# Substitutions in a minibinder against apx1049

Our target is apx1049, a de novo designed apixaban-binding protein.

Here is its sequence: SGGSSARIAKAKKLIYKLEKLWNARDNDGILKLFKDDAVFNLNGVPYKGKEAIKKVLESAPKAKYKITKIDIKIVGNEIIVNVDVLATGPSGFTLKVKSTITFDEDMKITSYEVNLEGS

And here is our starting minibinder, 63 residues long: DRREEYEAQERAIRRFARRLRRELRRSEGNPDEAQFFRWALRLAEARLRSVQAKMRRAEEEEE

Modelled complex:
Amino acid sequence: SGGSSARIAKAKKLIYKLEKLWNARDNDGILKLFKDDAVFNLNGVPYKGKEAIKKVLESAPKAKYKITKIDIKIVGNEIIVNVDVLATGPSGFTLKVKSTITFDEDMKITSYEVNLEGS
Amino acid sequence: DRREEYEAQERAIRRFARRLRRELRRSEGNPDEAQFFRWALRLAEARLRSVQAKMRRAEEEEE
């Protein structure tokens, strides 16, 4: 009844919420968006479940994240969001990162993939 | 053709990893910046392994 349009709008809001949470280093806030058995894939290496994901988030370096592009697709009951992100380190060195985030019908993250594209 | 594509990707990733290693060396005395480059370098190395695995599969299929 909420329809595809409402779910797309919510996915977009959650993506910008994620940007804020990453920039604030609010790992607990990030973890709340995941399903219990979600997979975080960091450049080809999977981390399954919230305990493993928490450790990965805690290991992340200081960086500033900026979304530069959002592409949202509906695939069955899931929403798949492709995000282009710039990650800037403390000295200003910037990396290009592509993320793919999958939301289920309850708008929880089931898969979060991060791939480094270089500068 | 496919092999050439993967080889080009491998070369690009190796160049990027070399740049990251230089930046990591330059980060001596700045732990936050060094952590950033170590993280980026680990990601680049994982991507390199993924491309190398794809190259091995493509070679096995060509015979």

Every structure and binding outcome here is predicted, and none is measured.

## Glu33→Arg and Arg47→Lys

We begin on the binder's second helix, where Glu33 hydrogen-bonds to target Ser91 and Arg47 grazes target Asn43 and Leu116. Glu33→Arg with Arg47→Lys appears to have essentially no effect on predicted binding.

Arg33 still touches Ser91 but loses the hydrogen bond, while Lys47 gains one to the Leu116 backbone. Binder Leu43 also loses some packing, so gains and losses may cancel. The starting design remains the running best.

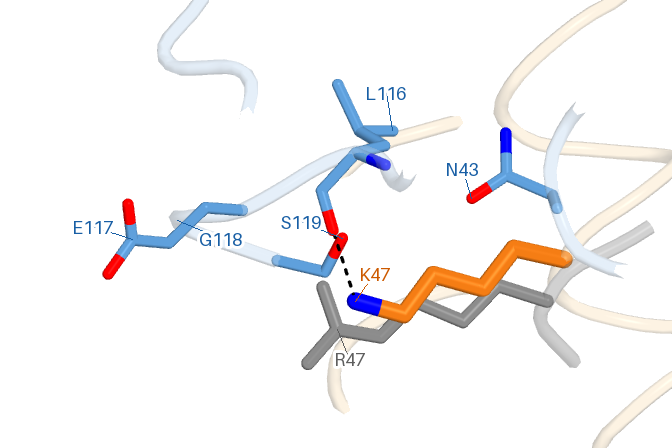
Arg47→Lys beside target Asn43 and Leu116 through Ser119, with the old side chain gray, the new one orange and the target's residues blue. Only one of the repeated predictions is pictured each time, with dashes for its possible hydrogen bonds; the text follows the consensus of the predictions, so the two can differ.

## Glu33→Asp and Arg47→Asp

Now the same two residues, facing target Ser91 and the Asn43 and Leu116 patch, become aspartate. Glu33→Asp with Arg47→Asp is predicted to be about neutral for binding.

Asp33 hydrogen-bonds to the Ser91 backbone, and Asp47 only brushes Leu116. Since reversing its charge is tolerated here, Arg47 probably contributes little. We keep neither substitution.

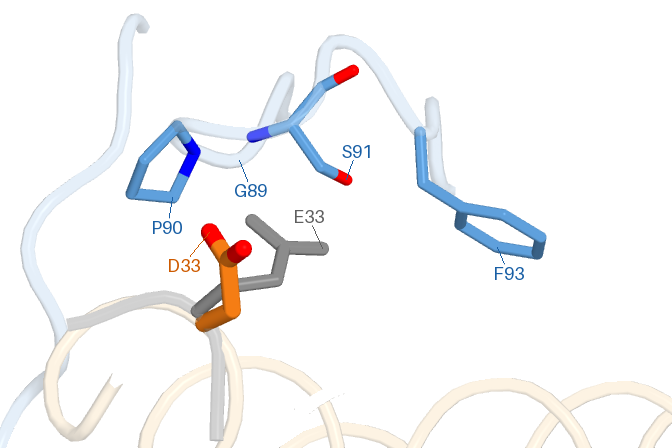
Glu33→Asp beside target Gly89, Pro90, Ser91 and Phe93.

## Leu43→Gln and Arg47→Lys

Binder Leu43, on the second helix, lies against target Leu42, Asn43 and Leu116, with a backbone hydrogen bond to Asn43. The loosely engaged Arg47 is one turn along. For Leu43→Gln with Arg47→Lys, the predicted outcome is a gain of affinity.

Gln43 hydrogen-bonds to target Asn43 while still touching Leu42 and Leu116. Lys47 bonds to the Leu116 backbone, and binder Trp39 reaches Leu42. Glutamine may suit this mixed surface by carrying a polar tip on a nonpolar stem, though we never see it introduced alone. Both substitutions enter the running best.

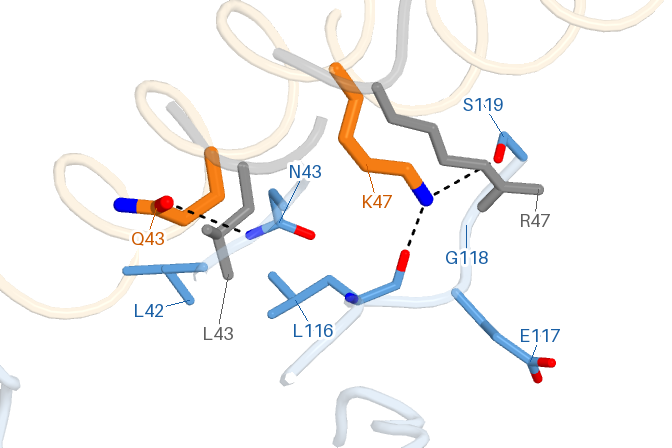
Leu43→Gln and Arg47→Lys beside target Leu42, Asn43 and Leu116 through Ser119.

## Lys47→Met

Our new Lys47 rests on target Asn43 and hydrogen-bonds to the backbone of target Leu116. When introduced into this binder, Lys47→Met improves predicted binding.

Met47 gives up that bond and lies against both residues. Elsewhere, binder Phe37 gains target Ser91, and binder Phe36 loses target Thr88. This single substitution earns the credit, perhaps because methionine covers the patch without the cost of stripping water from a charge. The mutant becomes the running best.

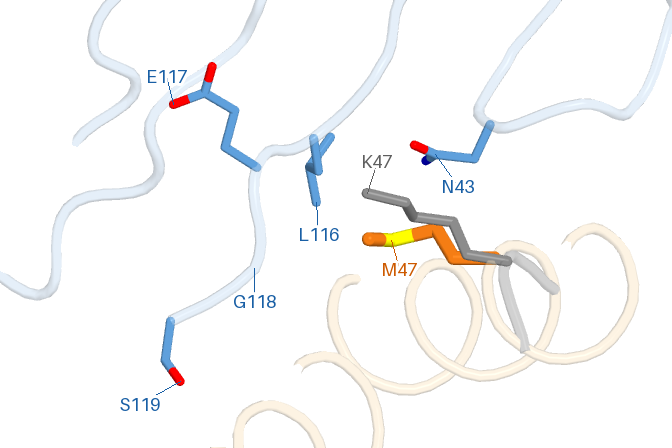
Lys47→Met beside target Asn43 and Leu116 through Ser119.

## Phe16→Trp and Glu23→Lys

Over on the first helix, Phe16 touches target Leu95, Gly118 and Ser119, and Glu23 touches target Phe93. Phe16→Trp with Glu23→Lys is worth a look, because it severely impairs predicted binding.

The binder sits differently, with Trp16 at target Asn43 and Val45, and binder Leu20 off Phe93. The larger ring may not fit the original site, although the charge reversal could also be responsible. We keep neither.

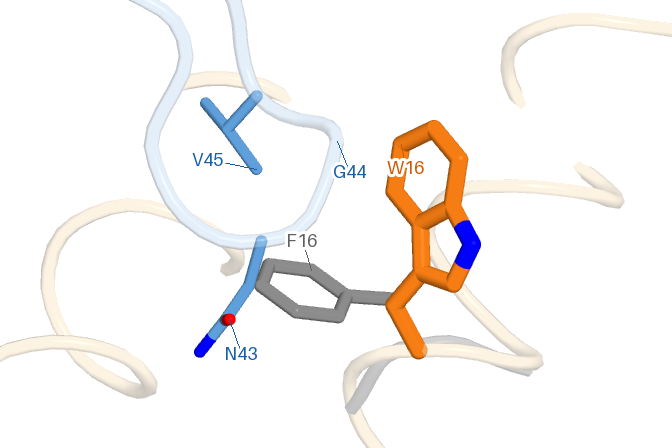
Phe16→Trp beside target Asn43, Gly44 and Val45, with the old binder laid onto the new pose.

## Ala40→Tyr

Ala40, on the binder's second helix, only just reaches target Leu95. Ala40→Tyr appears to impair modelled binding greatly.

Tyr40 does reach target Leu95 and Leu116, but look at its aromatic neighbors in the binder. Phe36 loses target Phe93, Phe37 loses Ser91, and Trp39 loses Leu116. Despite some new contacts elsewhere, the tyrosine seems to act as a wedge, so alanine stays.

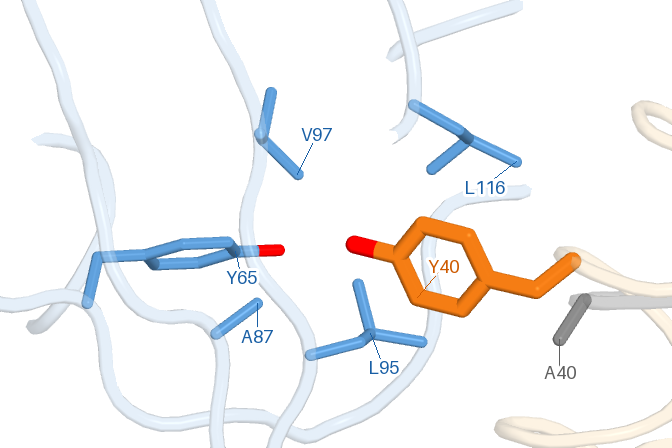
Ala40→Tyr among target Tyr65, Ala87, Leu95, Val97 and Leu116.

## Phe16→Met and Phe36→Asn

Binder Phe16 meets Leu95 and the target's C-terminal tail, while Phe36, on the second helix, nestles among target Pro61, Gly89, Pro90, Phe93 and Leu95. Phe16→Met with Phe36→Asn is predicted to be strongly unfavorable for binding.

Met16 retains Leu95 and Gly118. Asn36 keeps Pro61 and hydrogen-bonds to the backbone of target Lys62, but leaves the rest of the pocket. That lost nonpolar burial is the likelier cause, though the substitutions come together. The running best stands.

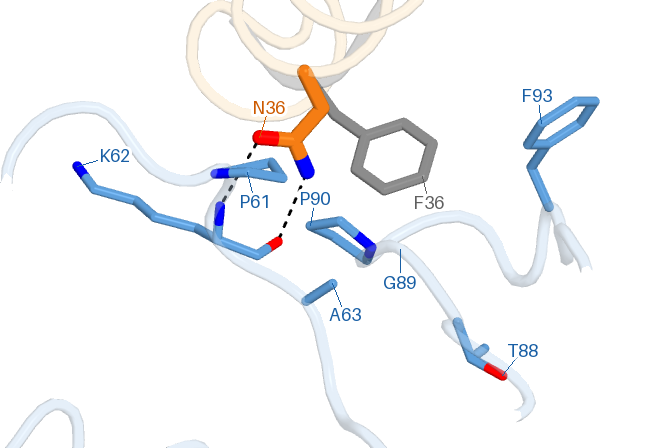
Phe36→Asn with target residues including Pro61, Lys62, Pro90 and Phe93.

## Glu33→Asp and Phe36→His

Binder Glu33 lies against target Pro90 and Ser91, beside the pocket that binder Phe36 fills. For Glu33→Asp with Phe36→His, the prediction is a large loss of affinity.

This mutant cannot be placed reliably on the target, so we have no contacts to read. Asp33 is tolerated in our second mutant, which points toward histidine, a ring perhaps too small and polar for the pocket. We discard both.

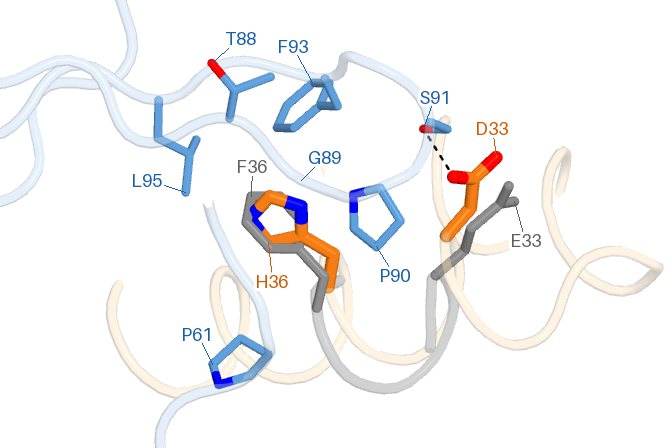
Phe36→His and Glu33→Asp with target residues including Pro61, Pro90, Ser91, Phe93 and Leu95.

## Ala12→Gly and Phe16→Tyr

On the first helix, Ala12 has no stable target contact, and Phe16 touches target Leu95, Gly118 and Ser119. Introduced together, Ala12→Gly and Phe16→Tyr sharply impair predicted binding.

Gly12 stays unengaged, and Tyr16 keeps Leu95 and Gly118 but loses Ser119. The added hydroxyl may be awkward to bury, or glycine may loosen the helix; this mutant cannot tell us which. Neither is carried forward.

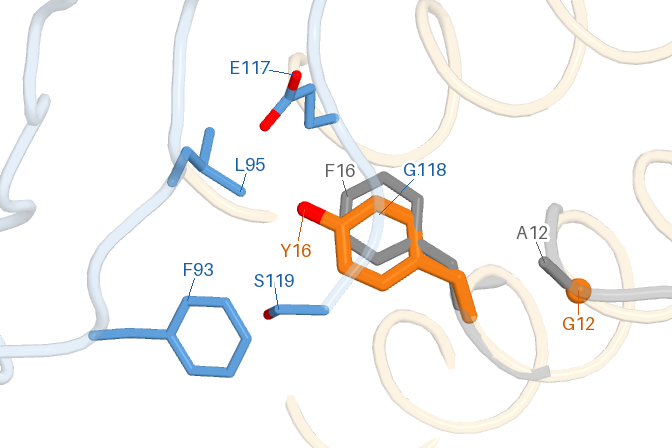
Phe16→Tyr and Ala12→Gly beside target Phe93, Leu95 and Glu117 through Ser119.

## Ala12→Glu and Glu23→Trp

Here we pair the binder's unengaged Ala12 with Glu23, which leans on target Phe93. Ala12→Glu with Glu23→Trp deserves a look, because it is predicted to weaken binding.

Glu12 finds no partner, and Trp23 reaches only the same Phe93. Meanwhile, binder Glu33 loses target Pro90, and binder Met47 loses target Leu116. The extra bulk may nudge the binder out of place. The running best is unchanged.

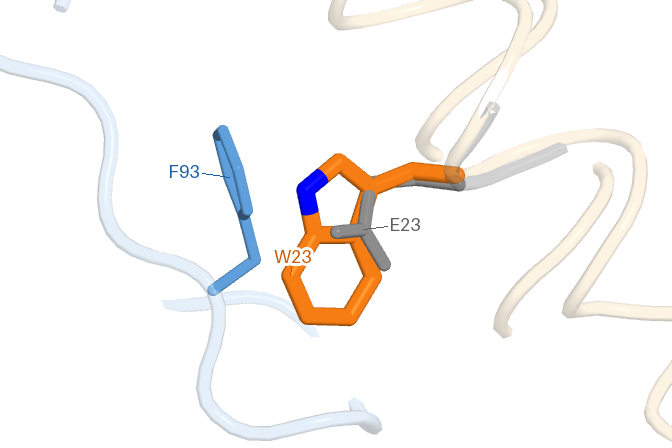
Glu23→Trp beside target Phe93.

## Leu20→Phe and Glu33→Ile

Leu20, on the first helix, also touches target Phe93, while Glu33, on the second, meets target Pro90 and Ser91. Leu20→Phe with Glu33→Ile appears to impair predicted binding severely.

No trustworthy bound arrangement emerges. A ring might crowd Phe93, or branched isoleucine might strain the helix, but we have no contacts to test either idea. We keep neither substitution.

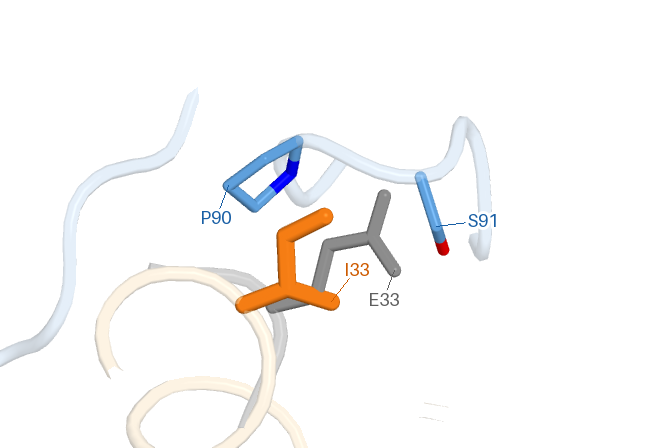
Glu33→Ile beside target Pro90 and Ser91, with the mutant laid onto the earlier design's pose.

## Phe37→Asn and Arg42→Trp

On the binder's second helix, Phe37 lies against target Ser91 and Phe93, and Arg42 has no lasting contact. Phe37→Asn with Arg42→Trp is computed to be highly unfavorable for binding.

Asn37 scarcely reaches Phe93, and Trp42 just skims target Tyr47. We have probably traded a useful aromatic ring for one with little to rest on, so we leave both substitutions behind.

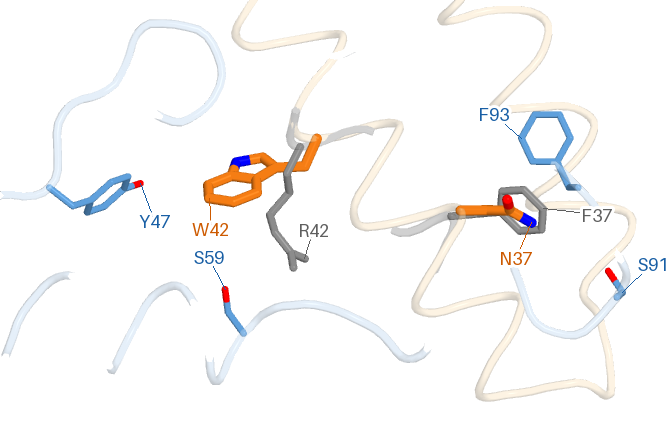
Phe37→Asn and Arg42→Trp with target Tyr47, Ser59, Ser91 and Phe93.

## Ala12→Gly and Phe16→Leu

We return to binder Ala12, still without a partner, and Phe16, against target Leu95, Gly118 and Ser119. For Ala12→Gly with Phe16→Leu, the predicted outcome is a gain of affinity.

Leu16 touches target Phe93, Leu95, Leu116 and Gly118. The first helix also engages the target's tail: Gly12 makes a backbone-to-backbone hydrogen bond with Ser119, binder Arg15 bonds to the Ser119 backbone, and binder Ile13 meets Gly118.

Our earlier Gly12 mutant differs only in having Tyr16, so leucine is clearly preferred to tyrosine here, perhaps because its smaller side chain lets the tail come close. What glycine itself adds remains open. Both substitutions join the running best.

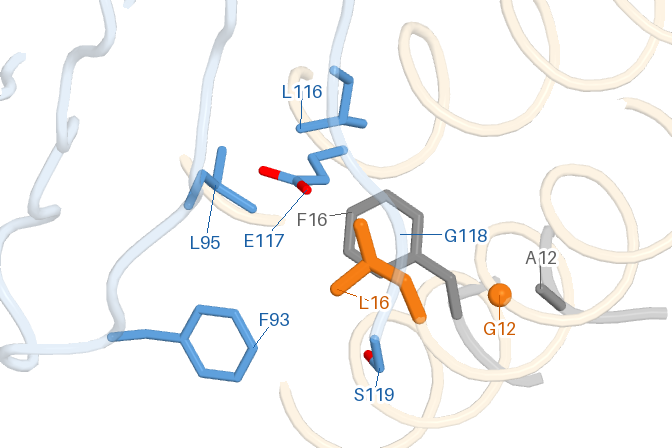
Phe16→Leu and Ala12→Gly beside target Phe93, Leu95 and Leu116 through Ser119.

## Asp1→Ser and Gln9→Glu

Neither Asp1, at the binder's N-terminus, nor Gln9, on its first helix, touches the target consistently. When introduced into this binder, Asp1→Ser and Gln9→Glu impair predicted binding.

The new residues make no stable contact either, yet binder Ile13 loses target Gly118, and binder Leu16 loses target Phe93 and Leu95. The effect seems indirect, and the contacts don't explain how it arises. We keep neither.

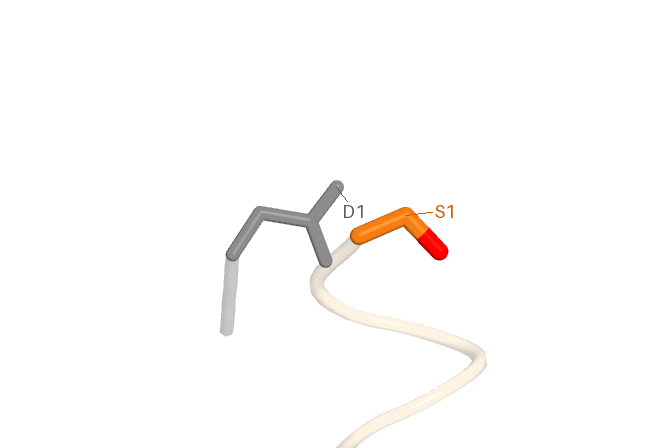
Asp1→Ser, with no target residue close enough to be drawn.

## Arg21→Glu and Ser50→Arg

Arg21, on the first helix, has no regular target partner, and Ser50, on the second, grazes target Asn43 and Gly44. Arg21→Glu with Ser50→Arg is worth a look, because it lowers predicted affinity.

Glu21 stays unengaged and Arg50 settles against Gly44, but binder Gly12 and Arg15 lose their hydrogen bonds to target Ser119. A gain at the edge may not repay a looser hold on the tail. The running best stands.

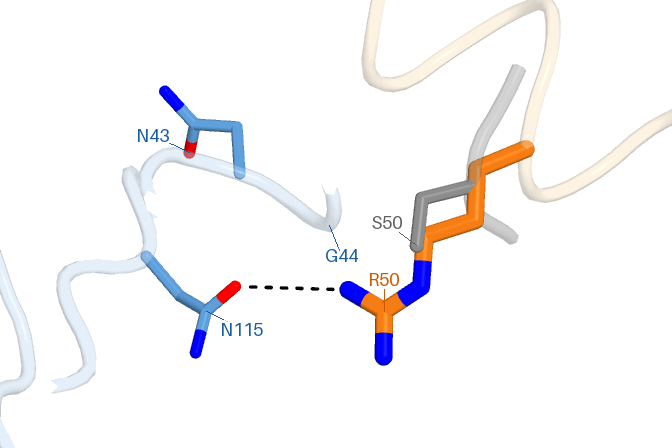
Ser50→Arg beside target Asn43, Gly44 and Asn115.

## Pro31→Glu and Glu33→Ser

Early in the binder's second helix, Pro31 makes no persistent contact, while Glu33 rests on target Pro90 and Ser91. Pro31→Glu with Glu33→Ser appears to impair modelled binding.

Glu31 finds no partner, Ser33 hardly reaches that target loop, and binder Leu16 slips off target Phe93 and Leu95. Serine may be too short, or losing proline may alter how the helix starts. We drop both.

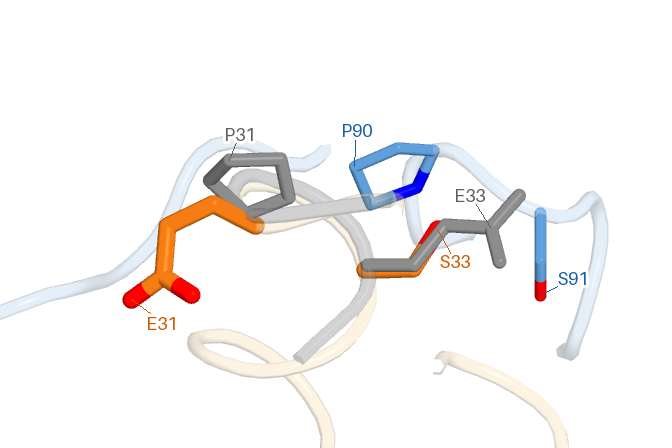
Glu33→Ser and Pro31→Glu with target Pro90 and Ser91.

## Gln35→Lys

Gln35, on the second helix, lies against target Pro61. Gln35→Lys is predicted to be roughly neutral for binding.

Lys35 only brushes Pro61, binder Trp39 gains target Ala60, and binder Phe36 loses target Ala63. The glutamine's contact is probably a minor one, but with nothing gained we keep the running best.

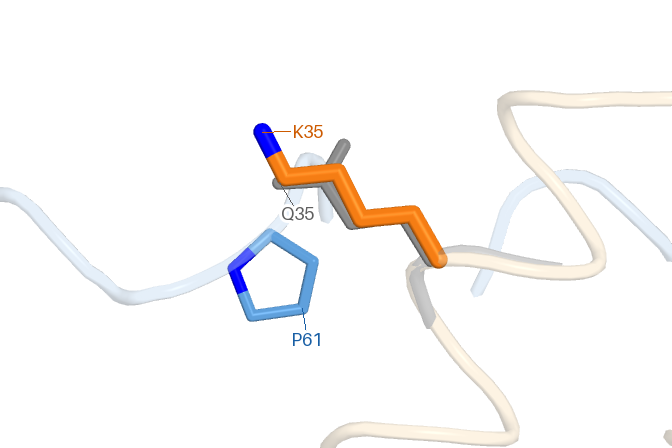
Gln35→Lys beside target Pro61.

## Gln35→Glu and Phe36→Asn

Binder Gln35 and Phe36 share target Pro61, and the ring also touches target Ala63, Thr88, Gly89, Pro90, Phe93 and Leu95. For Gln35→Glu with Phe36→Asn, the predicted outcome is a large loss of affinity.

Glu35 disengages, and Asn36 again touches only target Pro61 and Lys62, bonding to the latter's backbone. Every mutant replacing Phe36 fares much worse. Each carries a second substitution, but together they suggest that this pocket needs a hydrophobic ring. We keep neither.

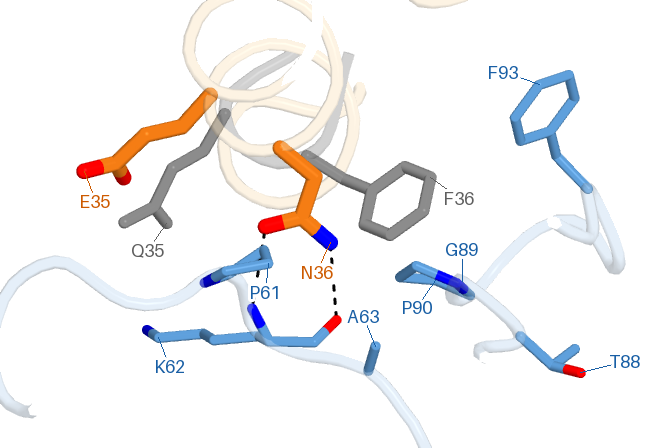
Phe36→Asn and Gln35→Glu with target Pro61 through Ala63, Thr88 through Pro90, and Phe93.

## Leu16→Asn and Leu20→Trp

Both of these first-helix leucines touch target Phe93, and Leu16 also meets target Leu95, Leu116 and Gly118. Introduced together, Leu16→Asn and Leu20→Trp greatly impair predicted binding.

The binder's placement becomes too uncertain to interpret. A polar amide in a greasy patch and a bulky ring beside Phe93 are both plausible causes. The leucines stay.

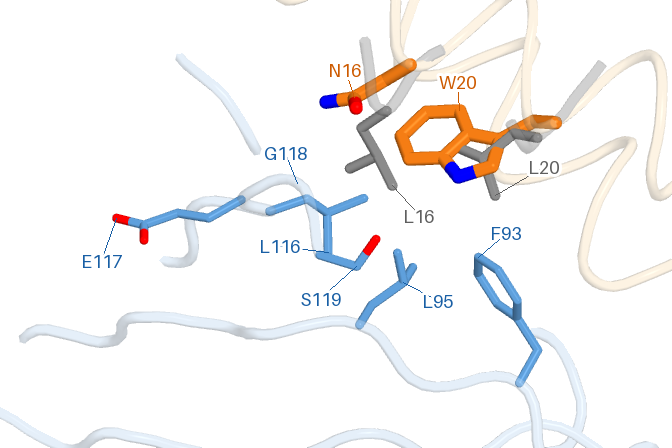
Leu16→Asn and Leu20→Trp with target Phe93, Leu95 and Leu116 through Ser119.

## Ala12→Gly, Phe16→Leu, Leu43→Gln and Arg47→Met together

Our overall best carries these four substitutions, with Met47 arriving by way of lysine. It is predicted to bind far better than the starting design, and its interface is modelled with confidence.

Here is its sequence: DRREEYEAQERGIRRLARRLRRELRRSEGNPDEAQFFRWALRQAEAMLRSVQAKMRRAEEEEE

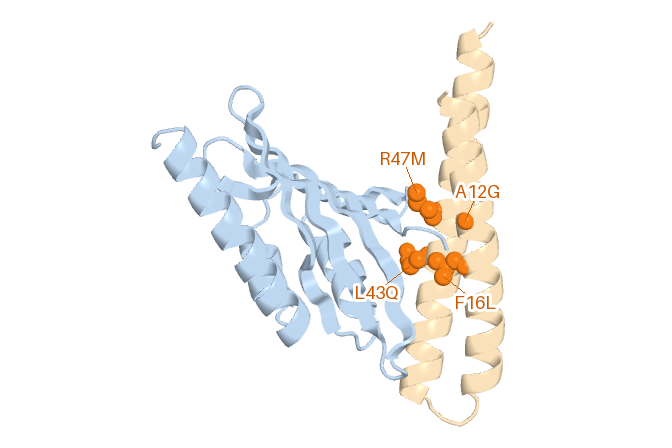
The whole final complex, with the target pale blue, the binder pale orange and the side chains that differ from the start as orange spheres.

## What this target wants from a binder

The predictions favor a closely fitted hydrophobic center around target Phe93 and Leu95. The binder supplies Leu16 and Leu20 from its first helix and Phe36 and Phe37 from its second, with Trp39 against target Pro61 and a small Ala40 apparently leaving them room.

Around that center, they favor glutamine at binder position 43, hydrogen-bonded to target Asn43, and methionine over lysine at 47. They also favor Gly12 paired with Leu16, which brings hydrogen bonds to target Ser119. Binder Asp32 keeps a salt bridge to target Lys62, though we never test it, and positions 33 and 35 tolerate some charged replacements.

They disfavor tyrosine at binder position 40. With less certainty, since these substitutions come in pairs, they also disfavor polar residues at 16, 36 and 37, and bigger aromatics at 16, 20 and 23. Even substitutions away from the interface can cost predicted affinity, so judge each new contact by what happens to the contacts you already have.